# Fitting a minibinder to a DSBA-like thioredoxin domain

The site on this DSBA-like thioredoxin domain-containing protein from Burkholderiaceae posed a mixed chemical problem. Loop and strand backbone offered hydrogen bonds, while nonpolar side chains lay among flexible, charged arginines. A 65-residue minibinder had to accommodate all of them at once.

Target sequence: MRLIYVADPMCSWCYGFGPQLADLRKRLADTLGAPAPVTVITGGLRPGQREPMAADKRDEILHHWHAVAERSGMPFDQSPAVAMRRDGFVYDTEPACRAVVMAREHWAEDDERVLTFFHAIQHAFYGEGRDTTQAGVLRDVALANGVEAEHFDAVFDTDALRDETREDFRLSRRWGITGFPSLLAEQGGTLYQIGRGYAPSVALYARAVEVLQQHPAPDAG

Starting binder: NEVITGDIKDAVKEAKDDPELQEAYAKFLEKYKGLSIEEKIDAFMKEFPDFAEKVNKENPGYFAV

Here is the predicted structure of the unmutated complex.
Amino acid sequence: MRLIYVADPMCSWCYGFGPQLADLRKRLADTLGAPAPVTVITGGLRPGQREPMAADKRDEILHHWHAVAERSGMPFDQSPAVAMRRDGFVYDTEPACRAVVMAREHWAEDDERVLTFFHAIQHAFYGEGRDTTQAGVLRDVALANGVEAEHFDAVFDTDALRDETREDFRLSRRWGITGFPSLLAEQGGTLYQIGRGYAPSVALYARAVEVLQQHPAPDAG
Amino acid sequence: NEVITGDIKDAVKEAKDDPELQEAYAKFLEKYKGLSIEEKIDAFMKEFPDFAEKVNKENPGYFAV
């Protein structure tokens, strides 16, 4: 079984989902006898936004963070200094998605490093109030997570990486995904939906087990 | 229901006890049958905002809003 995590690092429910995904992966590893591979697909929550968010929309989103904090237990920095409250803040999620796609290619054989970096971007935005729409902030997070400066500077602003990031957005839409987080399982060449939006790991695990019972792998991983 | 069929189809299927929704969805499918999946998602969100909100209440993040 391979997990496909369709997400956006600047989606609040994806940030809240982190502990549930970790617990699900632990339960699946115990059942499978080895870690299930995880592919991160960046679905694009707010890609290519160019205008500052209206103050009433910003305040509505900030209010919704209380619900995510309550449901997930994740910490949210809502102090006056956070990027989300800055005048002129443009809530464009494409640069953060592109950084994750860069990491997915850079660490193609290391799902843990890709997920750790994904979570580091989320923490920078939600936990520390940093502006993860800015290449400089994403660069600092990438370097702190083991990406060389030369690699980030050579790759991040390329048309090739932008095109690949857009292909993630198109793929998620072709799969009929309407929101994030979303969780799929690939088993026996078939793609199964196991999570739509935020869900507890126990429910996701039960659905994953149903998929395994219908398609037992010939080579137990 | 384990095989991927799309978030809209699955949400409407779970609401099978709502005959007004089922009728409206059938008309929606006919009205927009020539559109891409991406365009159908956008049209659905515009025409079924109360249903999308109801689904999001139980499954936060099901529909990006």

Every structure and outcome here was a computed prediction, and none was measured at the bench. Each round was built on and compared with the reference, the best design up to that point. Target residues are labelled as such; all others belong to the binder.

## Round 1: D10E

Binding was modelled for the D10E variant, and the result was a gain over the starting reference. In helix 1, D10 had packed against target R196 and formed a salt bridge with it. The longer glutamate kept only the packing, while I41 gained contact with target G176. A subtle reseating may have helped, but the contacts did not clearly explain the gain. D10E was carried forward.

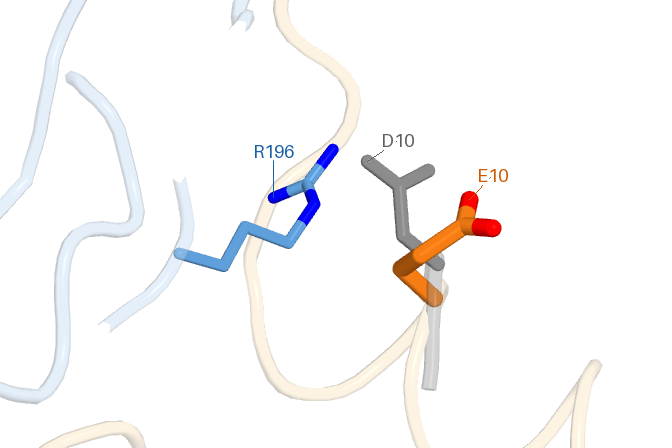
D10E beside target R196, with the old side chain gray, the new one orange and the target blue. Dashes in these pictures mark polar contacts in a single prediction; the text follows the consensus of the predictions, so the two can differ.

## Round 2: V3I+I4V+G6A+E38Y

This set was predicted to be strongly unfavorable for binding. In the N-terminal loop, I4 had rested against target W175, L184 and L191. The pose shifted, and neither V4 nor I3 held a lasting contact. A6 remained peripheral, and Y38 in helix 3 still met target R173. Shortening I4 plausibly loosened a hydrophobic anchor.

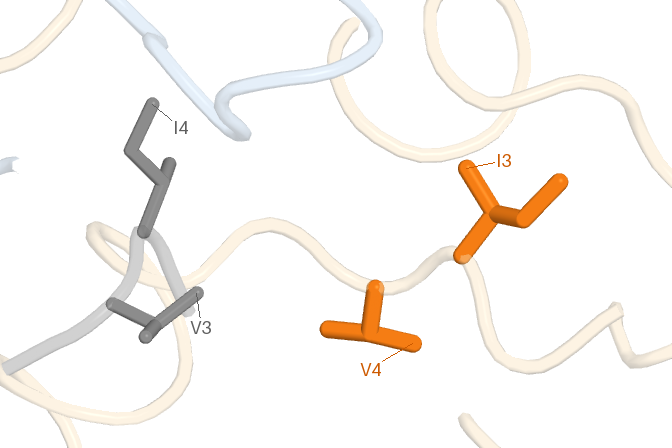
I4V and V3I, with the old binder laid onto the new pose.

## Round 3: V3D+L21I+A52V+N59Q

These substitutions were made together, and the computed outcome was improved binding. V3 had only grazed the target strand, whereas D3 formed a backbone hydrogen bond with target L191. The T5 backbone also bonded to target R196. Helical I21 and V52 stayed off the interface, and Q59 remained marginal. Better backbone pairing may have contributed, though no substitution was isolated. The variant became the reference.

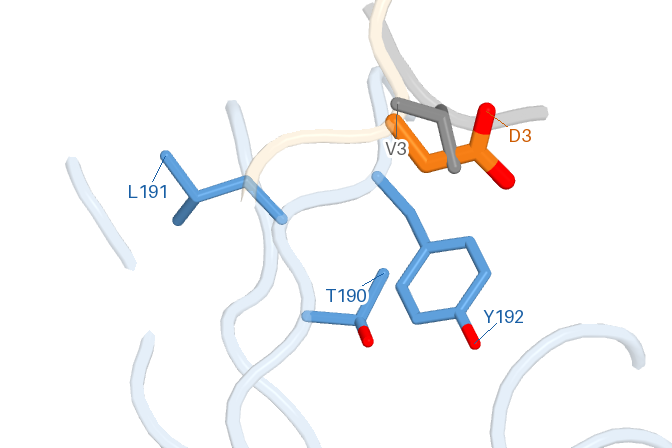
V3D beside target T190, L191 and Y192.

## Round 4: E10T+I37E+F63S+A64Y

For predicted binding, this combination was highly detrimental. No reliable pose emerged. Previously, E10 had leaned on target R196, while in the C-terminal loop F63 covered target T178 and A64 paired with its backbone. Losing the aromatic ring or crowding its neighbor may have disrupted that loop.

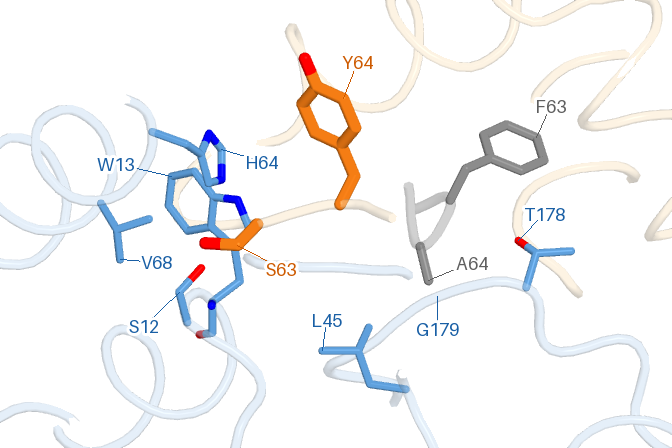
F63S and A64Y overlaid on the earlier pose, near target W13, L45, T178 and G179.

## Round 5: I37V+Q59M+P60E+F63P

These substitutions sharply decreased the expected affinity, and the binder could not be placed with confidence. I37 and Q59 had been peripheral, but P60 had packed against target W13 and R71 and bonded to the backbone of target Y198. Since proline restricts backbone geometry, removing one and adding another probably reshaped the loop.

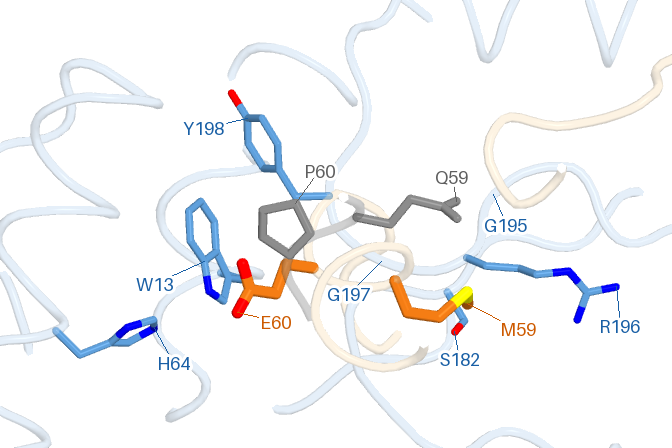
Q59M and P60E overlaid on the earlier pose, near target W13, R196 and Y198.

## Round 6: E2P+D7E+I37P+Q59D

Modelling this variant gave a large loss in binding relative to the reference. In helix 1, D7 had hydrogen-bonded to target G176 and T178 and formed a salt bridge with target R196. E7 kept the hydrogen bonds and reached target S182 and Q193, but gave up the salt bridge. P2 lost the bond to target W175, and T5 its bond to target R196. The added contacts evidently did not compensate.

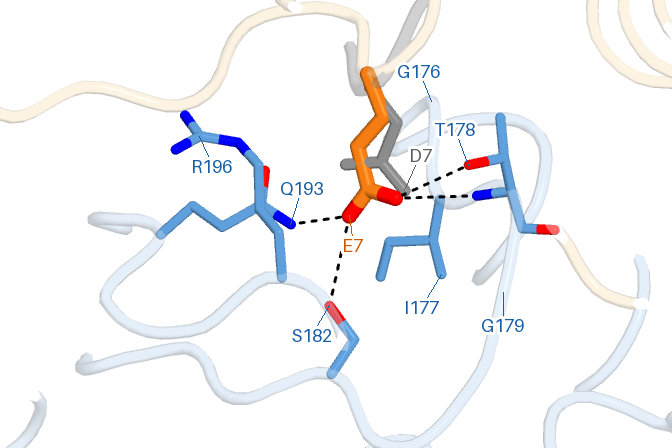
D7E among target G176, T178, S182, Q193 and R196.

## Round 7: N1S+I4W+E10Y+P60V

This set was computed to be very unfavorable for binding, leaving no dependable pose. N1 and I4 had held the target strand around L191, E10 had met target R196, and P60 had met target W13. Tryptophan may have been too bulky at position 4, but both ends of the binder had changed.

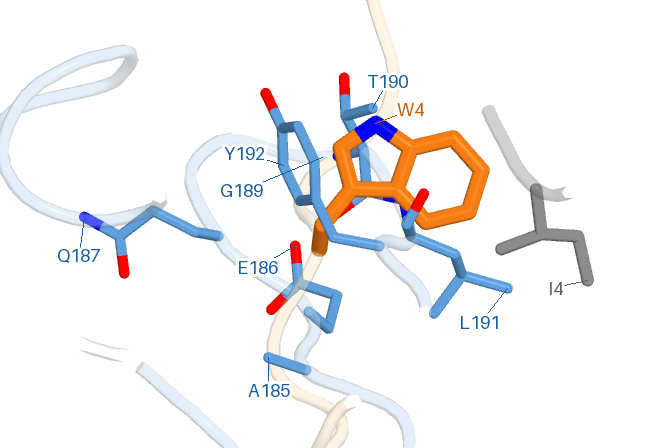
I4W overlaid on the earlier pose, near target T190, L191 and Y192.

## Round 8: I4T+D7E+P60A+V65N

With these substitutions, the predicted outcome was a steep decline in binding. The placement became uncertain. V65 had scarcely met the target, so the likelier causes were smaller side chains at the I4 and P60 packing sites, or extra length within the polar network of D7.

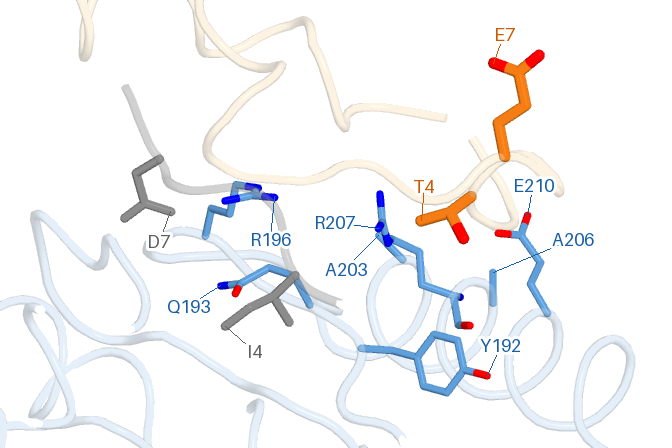
D7E and I4T overlaid on the earlier pose, near target Y192, Q193 and R196.

## Round 9: T5L+E38D+E58M+Y62A

For modelled binding, this combination was severely detrimental. L5 occupied the hydrophobic patch, while I4 lost target W175 and Y192. In the C-terminal loop, A62 preserved the backbone bonds but not the tyrosine's packing against target R196, and D7 lost its salt bridge. M58 made no stable contact. New salt bridges from D38 to target R173 and from E14 to target R196 apparently could not offset the disturbance.

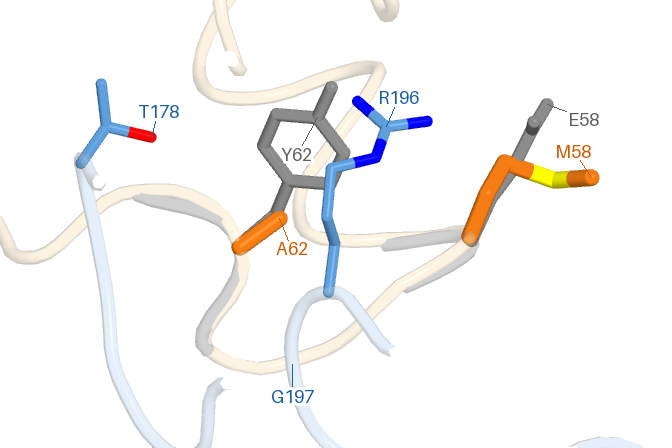
Y62A and E58M, with target T178, R196 and G197.

## Round 10: D3A+G61N+F63T+A64R

These substitutions greatly decreased the predicted affinity, and no trustworthy pose remained. D3, G61 and A64 had paired with the backbone of target L191, F180 and T178, respectively, and F63 had covered target T178. The altered C-terminal loop may no longer have adopted the shape its bonds required.

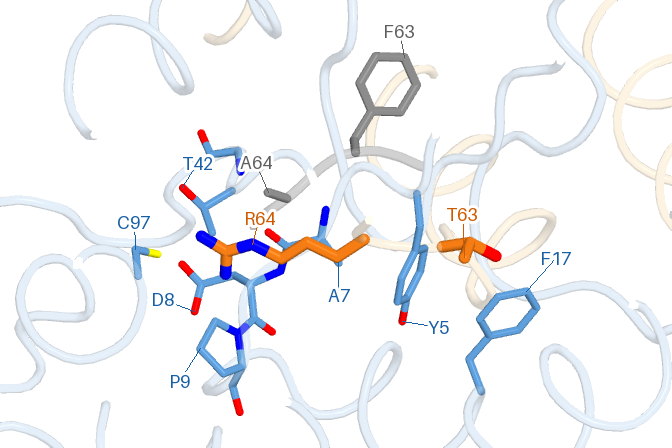
F63T and A64R overlaid on the earlier pose, near target D8, P9, F17 and T42.

## Round 11: N1G+E2V+D3V+L29E

Binding was computed for this variant, and the result was parity with the reference. G1 and V3 both kept backbone bonds to target L191, suggesting that this pairing did not depend on the previous side chains. V2 lost the hydrogen bond to target W175, and E29 in helix 2 lay off the interface. The reference was retained.

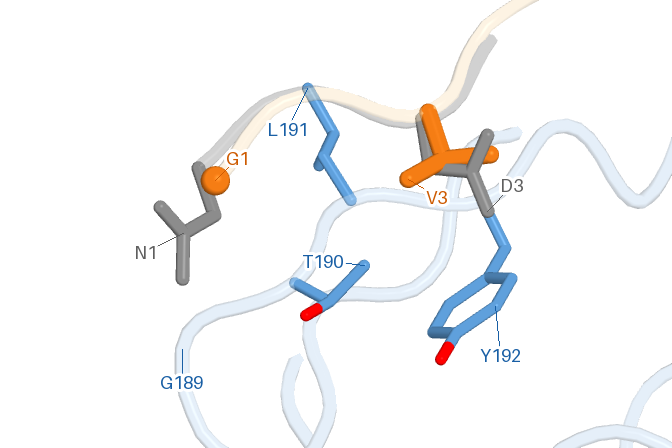
N1G and D3V along target G189, T190, L191 and Y192.

## Round 12: E2I

E2I was predicted to be neutral for binding. This loop position traded a hydrogen bond to target W175 for nonpolar contact with target L191, apparently an even exchange. I37 and I41 also settled against target R174 and R173, respectively. The reference stayed unchanged.

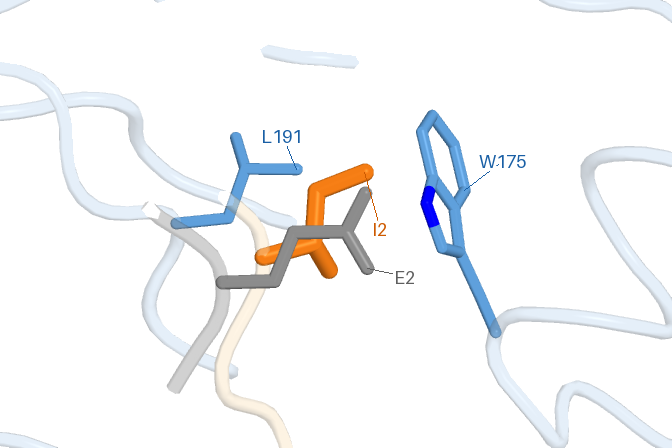
E2I beside target W175 and L191.

## Round 13: G61T

G61T was made alone, and the modelled outcome was a large decline in binding. G61 had bonded to the backbone of target F180, but with threonine the binder had no reliable placement. Glycine permits close approach and unusual backbone angles, so a branched side chain probably did not fit this loop. The result with G61N in round 10 was consistent with this.

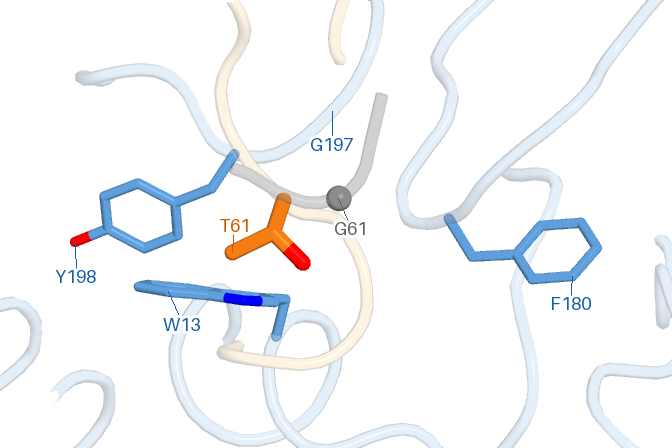
G61T overlaid on the earlier pose, near target W13, F180, G197 and Y198.

## Round 14: E2I+K9E+A43K+Q59N

For predicted binding, this combination was beneficial. I2 only brushed target W175 and L191, and contact with target Y192 passed from I4 to D3. E9 in helix 1, K43 in helix 3 and the restored N59 made no lasting target contacts, leaving the gain largely unexplained. Because E2I alone had been neutral, the others presumably contributed, perhaps through the binder's own fold. The variant became the reference.

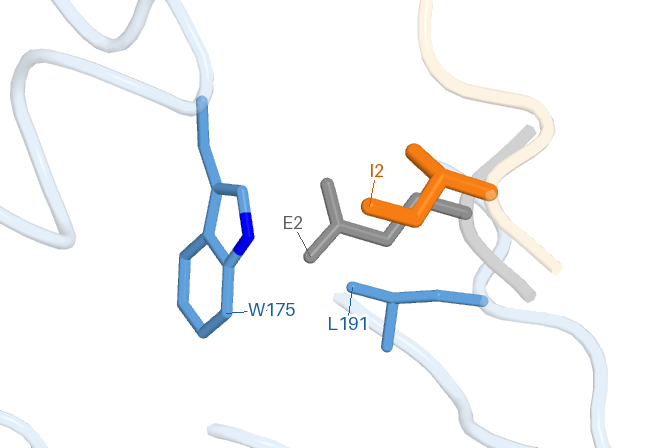
E2I with target W175 and L191.

## Round 15: I4D+D7E+I8T+E38F

These substitutions markedly decreased the expected affinity, and the pose became uncertain. I4D put a charge where isoleucine had met target W175, L184 and L191, a costly place to shed water. The others altered residues touching target T178, R196 and R173, so the cause could not be narrowed down.

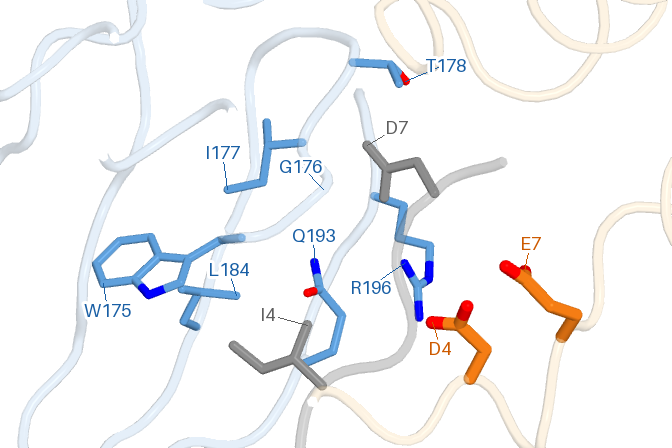
D7E and I4D overlaid on the earlier pose, near target W175, T178, L184 and R196.

## Round 16: I8E+E10D+I37P+A64R

Modelled binding for this variant showed a large loss against the reference. E8 and D10 let go of target T178 and R196, respectively, and D7 lost part of its hold on target T178. P37 made no stable contact. R64 kept its backbone bond but brought positive charge near target R173. Loosening of helix 1 and charge repulsion were both plausible causes.

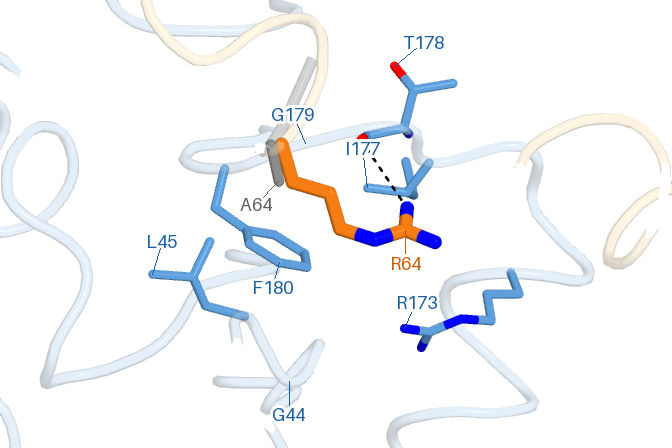
A64R near target L45, R173, T178 and F180.

## What the target favored

The best design came from round 14 and was predicted to bind far better than the start. It carried E2I+V3D+K9E+D10E+L21I+A43K+A52V.

Final binder: NIDITGDIEEAVKEAKDDPEIQEAYAKFLEKYKGLSIEEKIDKFMKEFPDFVEKVNKENPGYFAV

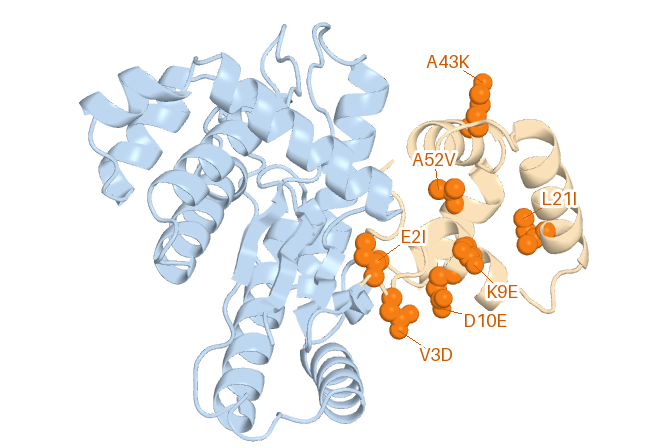
The final complex, with the target pale blue, the binder pale orange and side chains differing from the start as orange spheres.

The predictions favored an N-terminal backbone paired with target L191, with latitude in the side chains at positions 1 to 3, and a medium-sized hydrophobic I4 against target W175, L184 and L191. In the center, they favored a short acidic D7 linking target T178 and R196, glutamate over aspartate at position 10, and nonpolar I8 and I41 against target T178. Acidic E38 and D42 met target R173. In the C-terminal loop, they favored rigid P60, glycine at 61, aromatic Y62 and F63 against target R196 and T178, and a small A64.

The clearest thing to avoid was replacing G61. Variants that resized I4 or made it polar, lengthened D7, replaced P60, removed the loop aromatics or enlarged A64 were also predicted to bind much worse, although those substitutions always came with others.